This site on the archaeal MJ1316 RNA cyclic group end recognition domain-containing protein sets basic side chains beside a hydrophobic patch and an exposed strand backbone. A nanobody has to meet all of these without leaving a buried charge or polar group unpartnered. The structures and every effect on binding described here come from computational prediction, not measurement.

Target sequence: MRPVQDVLNQIKWDKKIKPEEYTIEYRDFGKLTAIPYTAIKKIEGLFIIIEKNGEETNIPLHRIKIIKQKGEIIWQRSSAD

Starting nanobody: QVQLVETGGGLVQPGGSLKLSCAASGSISGITEVGWYRQAPGKQRELVATMYYDDSIESEDSVKGRFTISRDNAKNTVYLQMNSLKPEDTAVYYCNAIDGSRGYYPYWGQGTQVTVSS

Structure prediction before any mutation:
């Protein structure tokens, strides 16, 4: 399994792709919440910083479960709950 | 704010066991996740095990079956039972609490050293 950090960085730096095509789904109060990749303001160690409803929010990397491109899953965490 | 204090670290032989404790105090009503991370020398801090508000658990694959996270809400304490310890488990272990009411703000304890060595 590729580390999620590597996938996030690839989307940021790969000039052949458009970040706006990507969504991140993370665990939020027991269910998955989807945000556009472009809501990520920065990636800091164990967390990403996102803008949600006009406010900055910390998301631990382990909460990221699915990344999609144009609705298709391109990365998915394989851990069982 | 929230204060986290870890105890229970120490020196243990391979195959041995330790139980870590993390006592929480202060304004804890917004805490929606508690867990354990570790940092080995020269490495980045990594998740070991975490427990969500609904008691569901996630843990690192390398510790599954050997480490068990639990909590005692009456004591505001989370535990990490570590069995079948290996030299590669040597690290500083940190308690973490996430305040879901403050944008998932992370609180950290000071860490407790676990050393697995013959």
């Amino acid at each position: 399994m590729r580390p999620v950090q590597d996938v996030l960085n690839q989307i940021k730096w790969d000039k052949k792709i458009k970040p706006e095509e990507y969504t991140i789904e993370y665990r939020d109060f027991g269910k998955l919440t989807a945000i556009p990749y472009t809501a990520i303001k920065k990636i800091e160690g164990l967390f990403i910083i996102i803008e949600k409803n006009g406010e900055e929010t910390n998301i631990p990397l382990h909460r990221i479960k699915i990344i999609k491109q144009k609705g298709e899953i391109i990365w998915q965490r394989s851990s069982a709950d | 704010q929230v204060q986290l204090v870890e105890t229970g670290g120490g020196l243990v032989q391979p195959g041995g066991s330790l139980k870590l404790s993390c006592a929480a105090s202060g304004s804890i009503s917004g805490i929606t996740e508690v867990g354990w991370y570790r940092q080995a020398p020269g490495k980045q801090r990594e998740l070991v095990a975490t427990m969500y508000y609904d008691d569901s658990i996630e843990s690192e694959d390398s510790v599954k079956g050997r480490f068990t996270i639990s909590r005692d809400n009456a004591k505001n304490t989370v535990y990490l039972q570590m069995n079948s310890l290996k030299p590669e488990d040597t690290a500083v272990y940190y308690c973490n609490a996430i305040d879901g009411s403050r944008g998932y703000y992370p609180y950290w304890g000071q860490g407790t050293q676990v050393t697995v060595s013959s």

Numbering is sequential along each chain rather than by an antibody scheme, and residues are the binder's unless marked as the target's. Each candidate is made from the parent sequence, the best design so far, and its replacements are carried forward only where stated.

## Candidate 1: positions 33 and 104

Glu33 to Asp shortens a CDR1 residue that hydrogen-bonds to target His62 and forms a salt bridge with target Arg63. Tyr104 to Leu removes a CDR3 ring that hydrogen-bonds to target Asp28 and contacts target Phe29, Thr57, Asn58, Ile59 and Arg63. The binder is thought to remain about as able to bind. Asp33 keeps both interactions and Leu104 rests against target Ile59, Pro60 and Arg63, suggesting that the tyrosine's broad reach is dispensable.

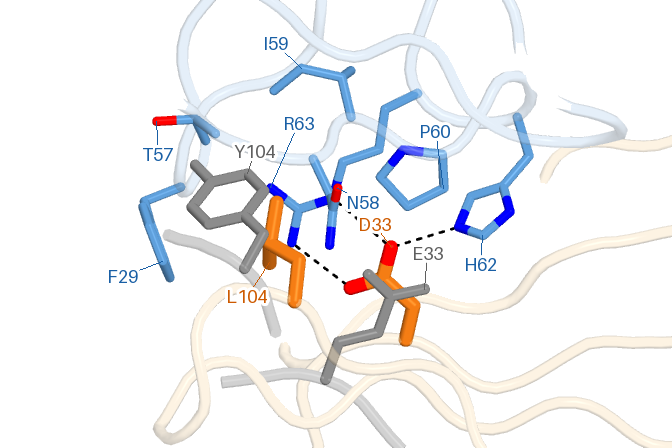
Tyr104 to Leu and Glu33 to Asp, with old side chains gray, new ones orange, and target residues including Ile59, His62 and Arg63 blue. Here and below, any dashes link polar atoms that lie close in one sampled model; the text follows the consensus of the predictions, so the two can differ.

## Candidate 2: positions 53 and 104

Tyr53 to Gln alters a CDR2 residue lying against target Phe29, and Tyr104 to His shrinks the CDR3 ring. Computationally, this binder compares favorably with the parent sequence and takes its place. Gln53 has no lasting target contact, while His104 touches target Asn58 and hydrogen-bonds to its backbone. That bond may help, though neither replacement is isolated.

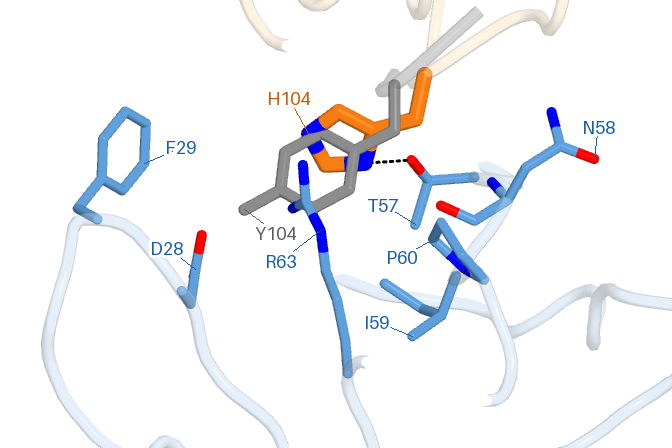
Tyr104 to His, with target Asp28, Phe29, Asn58 and Arg63.

## Candidate 3: positions 50 and 105

Thr50 to His enlarges a CDR2 residue touching target His62, and Tyr105 to Arg changes a CDR3 residue that grazes target Asn58. The binder shows a predicted loss of affinity. It cannot be placed reliably on the target, so crowding at position 50 is only a conjecture.

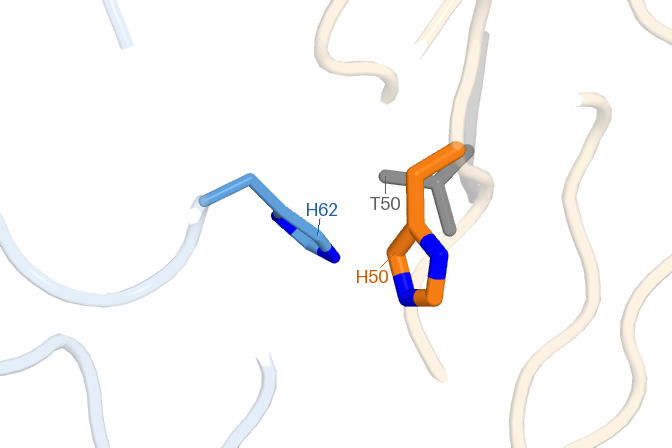
Thr50 to His, with target His62.

## Candidate 4: positions 52 and 54

In CDR2, Tyr52 to Phe removes the hydroxyl from a ring contacting target Arg27 and Arg63, and Asp54 to Tyr removes the salt-bridge partner of target Arg27. Modelled binding is much weaker than that of the parent sequence. No dependable complex emerges, but losing both polar groups plausibly leaves these arginines poorly matched.

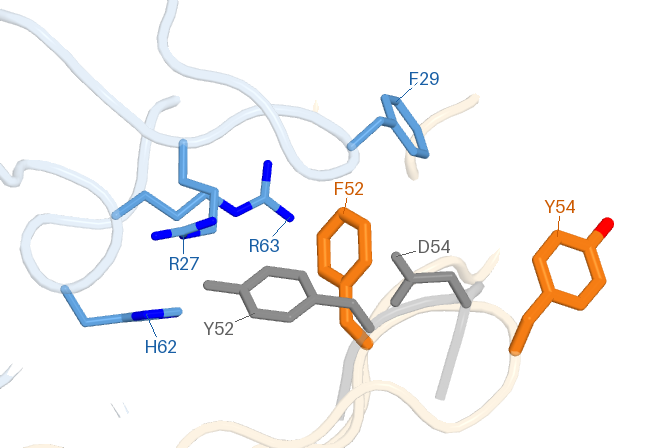
Tyr52 to Phe and Asp54 to Tyr, with target Arg27 and Arg63.

## Candidate 5: positions 52 and 104

Tyr52 to Ile removes the ring beside the target arginines, and His104 to Phe removes the side chain bonded to the backbone of target Asn58. The variant is expected to be less able to bind. Its position on the target is uncertain, so contacts cannot explain the loss, although both replacements give up hydrogen-bonding ability.

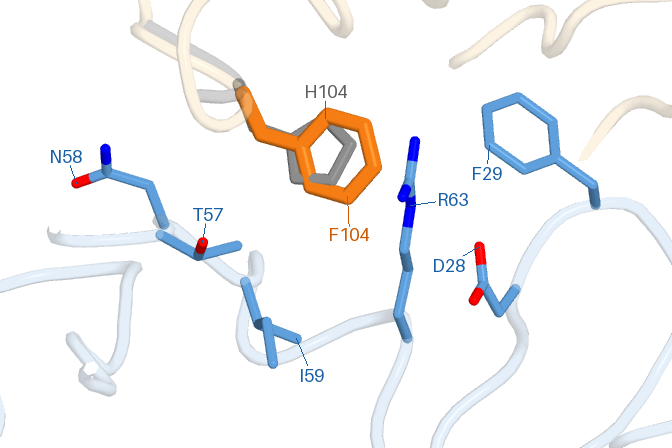
His104 to Phe, with target Thr57, Asn58 and Ile59.

## Candidate 6: positions 32 and 104

Thr32 to Asn changes a CDR1 residue with no consistent target contact, and His104 to Asn puts an amide where the ring bonds to target Asn58. Computationally, this binder compares very favorably with the parent sequence, and both replacements are carried forward. Asn32 hydrogen-bonds to target Arg63, while Asn104 preserves the bond to the target backbone. The added bond, the more compact side chain or both could account for the gain.

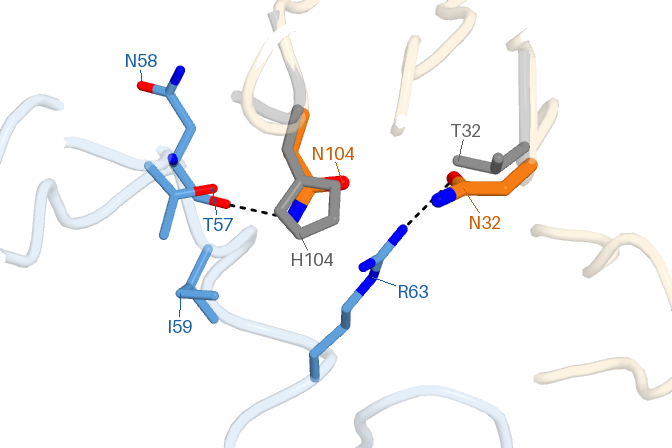
His104 to Asn and Thr32 to Asn, with target Asn58 and Arg63.

## Candidate 7: positions 54 and 103

Asp54 to Glu lengthens the partner of target Arg27. Gly103 to Asn adds a side chain where the CDR3 backbone hydrogen-bonds to target Thr57 and Asn58. Predicted affinity is essentially unchanged. Glu54 keeps the salt bridge, and Asn103 retains the backbone pairing with target Asn58 while bonding to the backbone of target Glu56. The main interactions survive, which probably explains the tie.

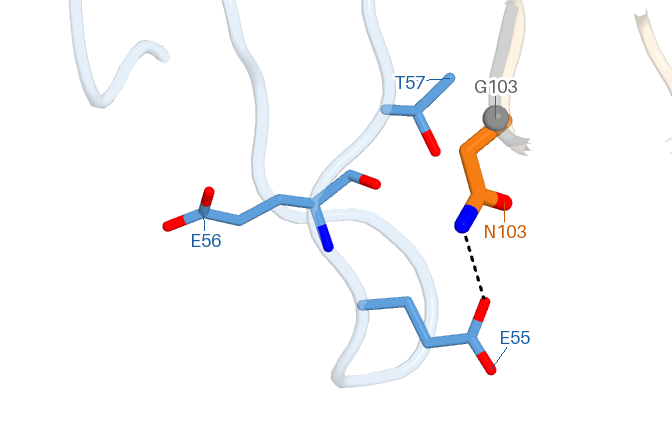
Gly103 to Asn, with target Glu55, Glu56 and Thr57.

## Candidate 8: positions 28 and 103

Ile28 to Thr, at a CDR1 position without steady contact, accompanies Gly103 to Asn at the backbone pairing. Modelled binding is on par with that of the parent sequence. Thr28 stays out of the interface, while Asn103 touches target Thr57 and still pairs with target Asn58, so there seems to be room for a side chain.

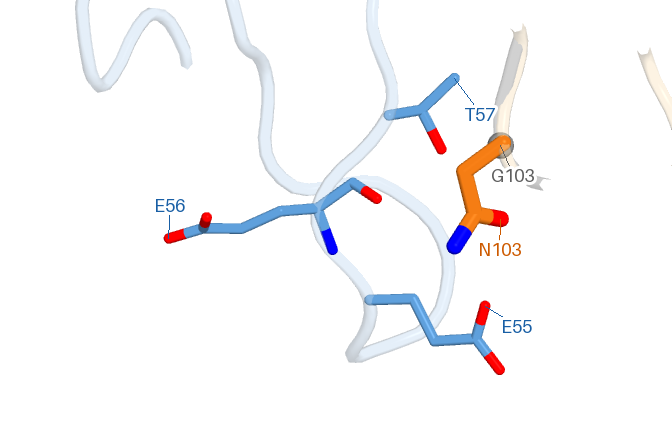
Gly103 to Asn, beside target Glu56 and Thr57.

## Candidate 9: positions 57 and 103

Ile57 to Thr changes a CDR2 residue that only brushes target Asp81, again alongside Gly103 to Asn. This variant is thought to bind about as well as the parent sequence. Thr57 has no persistent contact and Asn103 bonds only through its backbone, to target Asn58, suggesting that neither side chain contributes much.

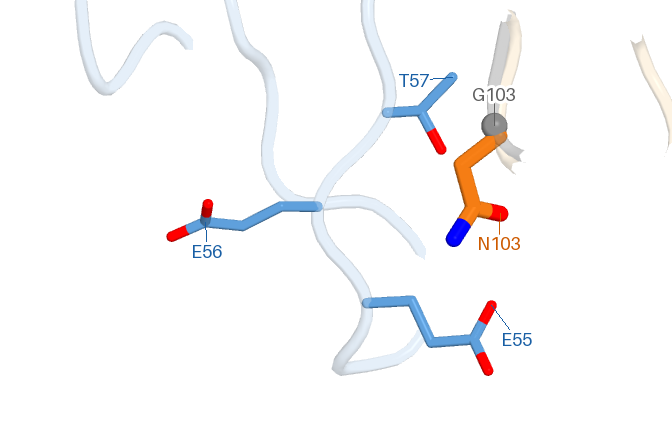
Gly103 to Asn, near target Glu55, Glu56 and Thr57.

## Candidate 10: positions 58 and 103

Glu58 to Lys reverses a CDR2 charge paired with target Lys65, and Gly103 to Asn recurs at the backbone pairing. Computationally, the binder compares very unfavorably with the parent sequence. Lys58 forms a salt bridge with target Asp81 but sits near the like charge of target Arg77, and Tyr37 loses its hydrogen bond to target His62. Since Asn103 is tolerated elsewhere, the reversal is the likely cause.

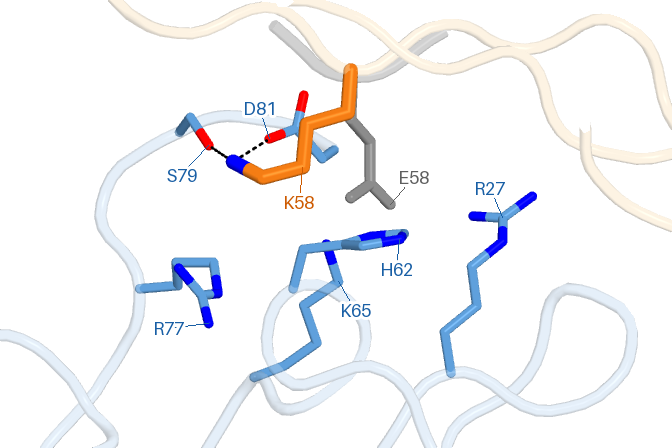
Glu58 to Lys, with target Lys65, Arg77 and Asp81.

## Candidate 11: positions 58 and 104

Glu58 to Asp shortens the partner of target Lys65, and Asn104 to Leu removes the amide bonded to target Asn58. The binder shows a large predicted loss of affinity. Asp58 keeps its salt bridge, while Leu104 contacts target Thr57, Asn58, Ile59 and Arg63 without hydrogen-bonding. Leucine's earlier tie was against tyrosine, so it may simply fall short of asparagine, though Asp58 could contribute.

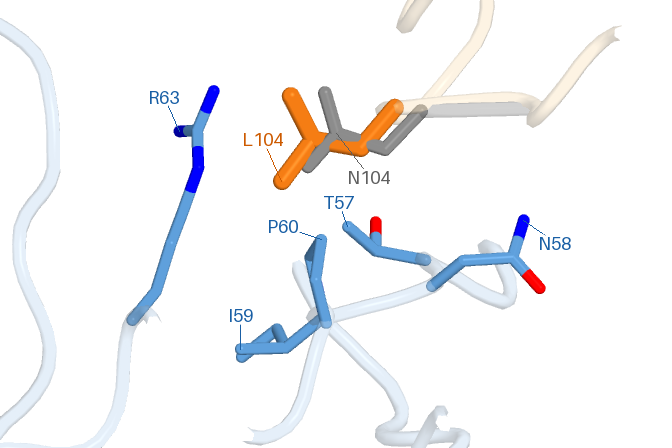
Asn104 to Leu, with target Thr57, Asn58, Ile59 and Arg63.

## Candidate 12: positions 98 and 103

Ile98 to Val trims a CDR3 contact with target Phe47, and Gly103 to Ser adds a hydroxyl at the backbone pairing. Modelled binding matches that of the parent sequence. Val98 only skims target Pro60 and Arg63, while Ser103 keeps the pairing and bonds to the backbone of target Glu56. Either both changes are minor or they offset each other.

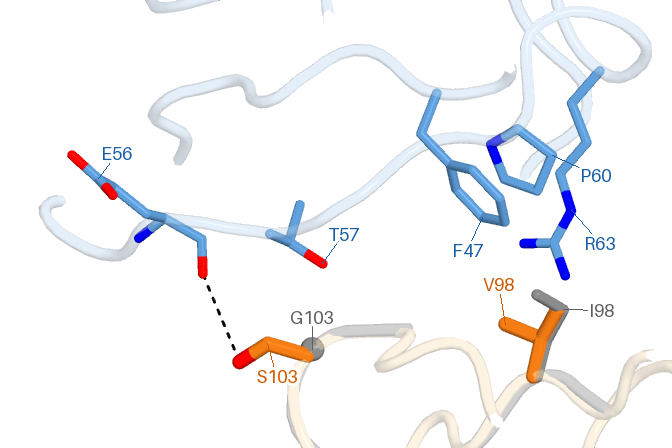
Gly103 to Ser and Ile98 to Val, with target Phe47, Glu56 and Thr57.

## Candidate 13: positions 57 and 98

Ile57 to Arg puts a charge at the fringe near target Asp81, and Ile98 to Asp changes the residue against target Phe47. The variant is expected to bind less well. Arg57 finds no stable partner. Asp98 forms a salt bridge with target Arg63, but Asn32 loses that arginine, Tyr37 its bond to target His62, and Gly103 its backbone-to-backbone bond with target Asn58. The new pair appears to disrupt more than it adds.

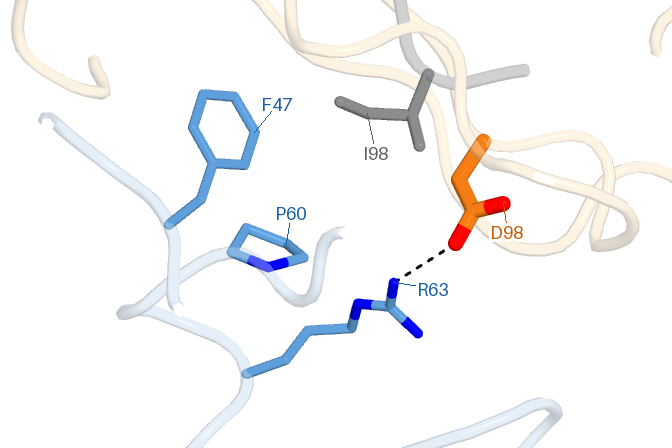
Ile98 to Asp, with target Phe47, Pro60 and Arg63.

## Candidate 14: positions 52 and 104

Tyr52 to Asp puts an acid in place of the ring against target Arg27 and Arg63, and Asn104 to His restores the earlier partner of target Asn58. Computationally, the binder fares far worse than the parent sequence. His104 keeps the hydrogen bond, but Asp52 engages neither arginine and Asp54 loses its salt bridge. The tyrosine may organize this region, although the return to histidine could also cost.

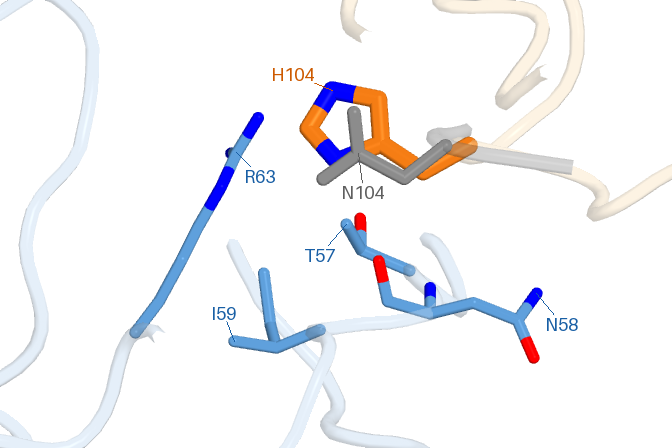
Asn104 to His, with target Thr57, Asn58 and Ile59.

## Candidate 15: positions 50 and 104

Thr50 to Phe adds bulk against target His62, and Asn104 to Gln lengthens the amide bonded to target Asn58. Predicted affinity drops sharply. No trustworthy arrangement is found, leaving the cause open, though this is again a loss with a ring at position 50.

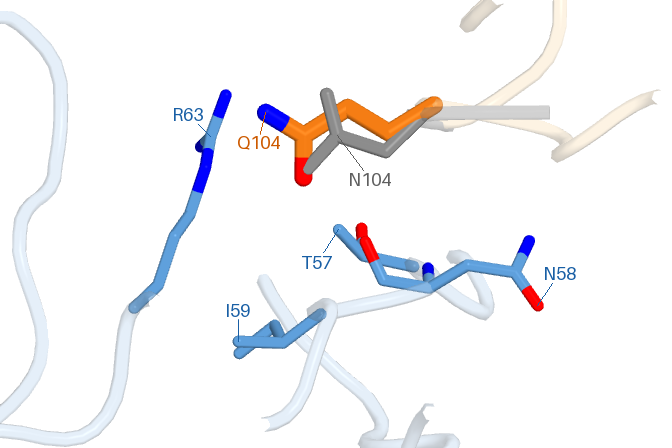
Asn104 to Gln, with target Thr57, Asn58 and Arg63.

## Candidate 16: positions 103 and 104

Gly103 to Arg and Asn104 to Arg change both residues that hydrogen-bond to target Asn58. Modelled binding is level with that of the parent sequence. Arg103 keeps the backbone pairing, Arg104 forms a salt bridge with target Asp28, and the existing Arg102 gains one with target Glu55. These may offset the lost amide bond and the closeness of Arg104 to target Arg63.

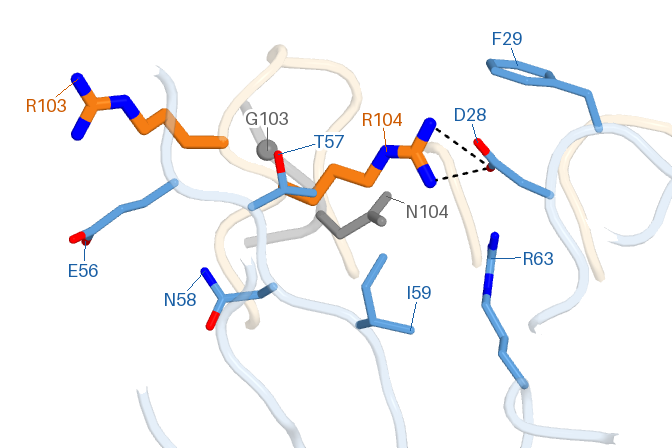
Asn104 to Arg and Gly103 to Arg, with target Asp28, Asn58 and Arg63.

## Candidate 17: positions 54 and 106

Asp54 to Glu extends the acid paired with target Arg27, and Pro106 to Asn changes a CDR3 residue against target Phe47. The variant is thought to be much less able to bind. Asn106 still touches target Phe47, but Glu54 loses its partner and Gly103 a hydrogen bond to target Asn58. Glu54 is tolerated in candidate 7, which points toward a loop loosened by losing its proline.

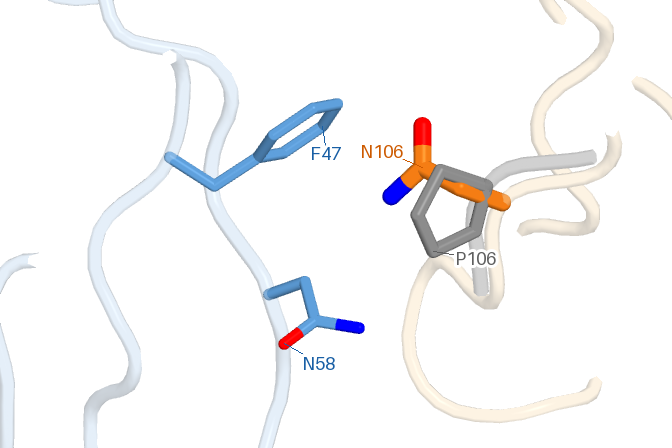
Pro106 to Asn, with target Phe47 and Asn58.

## Candidate 18: positions 54 and 104

Asp54 to His removes the acid facing target Arg27, and Asn104 to Glu charges the position bonded to target Asn58. Computationally, this binder falls far behind the parent sequence. His54 has no enduring contact, and Glu104 trades the bond to the target backbone for a salt bridge with target Arg63. That apparently does not repay the losses.

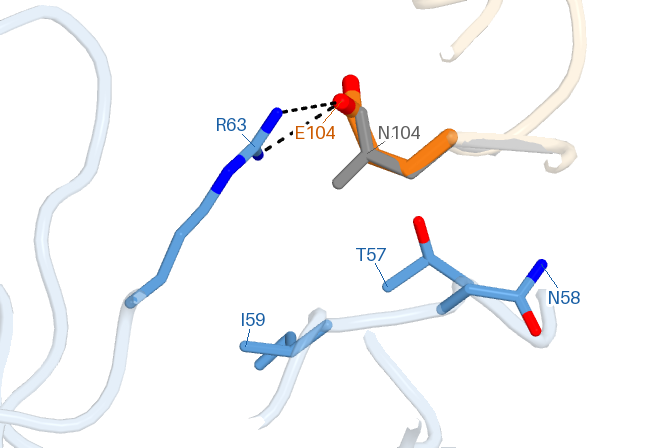
Asn104 to Glu, with target Asn58 and Arg63.

## Candidate 19: positions 50 and 52

Thr50 to Asp places an acid against target His62, and Tyr52 to Trp enlarges the ring beside the target arginines. The binder shows a large computed loss of affinity. Asp50 hydrogen-bonds to target His62 and Trp52 extends to target Asp28 and Phe29, but target Arg27 switches from Asp54 to Glu58. The larger ring or the added charge may upset the original pairings.

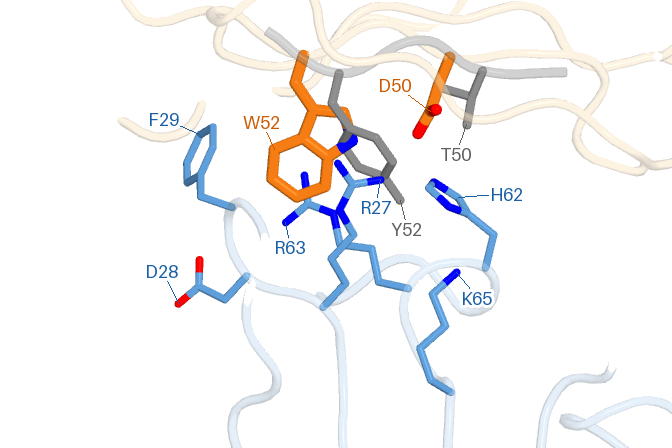
Tyr52 to Trp and Thr50 to Asp, with target Arg27, Phe29 and His62.

## The resulting design

Candidate 6 is the overall best, carrying Thr32 to Asn, Tyr53 to Gln and Tyr104 to Asn relative to the start. It is predicted to bind far better than the starting nanobody, with moderate confidence in the modelled interface.

Final sequence: QVQLVETGGGLVQPGGSLKLSCAASGSISGINEVGWYRQAPGKQRELVATMYQDDSIESEDSVKGRFTISRDNAKNTVYLQMNSLKPEDTAVYYCNAIDGSRGNYPYWGQGTQVTVSS

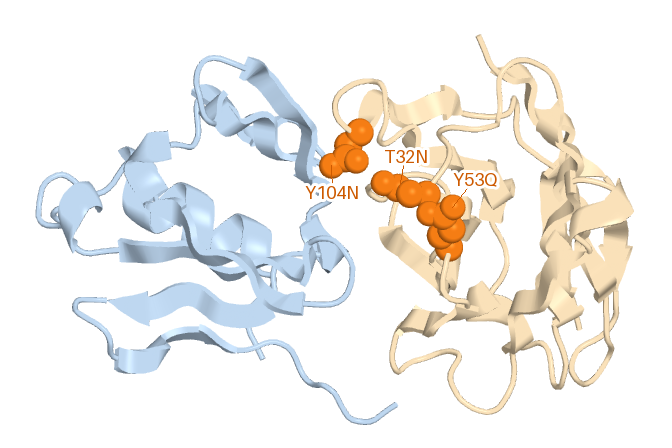
The final complex, with the target pale blue, the binder pale orange and side chains differing from the start as orange spheres.

## What this target asks of a binder

The predictions favor polar and acidic partners for the target's basic face: Asn32 and Glu33 at target Arg63, Glu33 and Tyr37 at target His62, an acid at 54 for target Arg27, and Glu58 for target Lys65. They also favor keeping the small Thr50 and the aromatic Tyr52, since every candidate replacing either loses ground, though always alongside a second replacement.

Along the target strand, the predictions favor backbone pairing from position 103, which accepts varied side chains, and a compact hydrogen-bonding asparagine at 104. Arginine at both positions only ties. Target Leu46 and Phe47 are covered by framework Tyr37, Arg45 and Trp108 together with Ile98 and Pro106, where the proline appears worth keeping and valine can serve at 98.

The predictions disfavor a positive charge at 58, rings at 50, an acid at 98, and extra packing or salt bridges gained by breaking the existing polar network.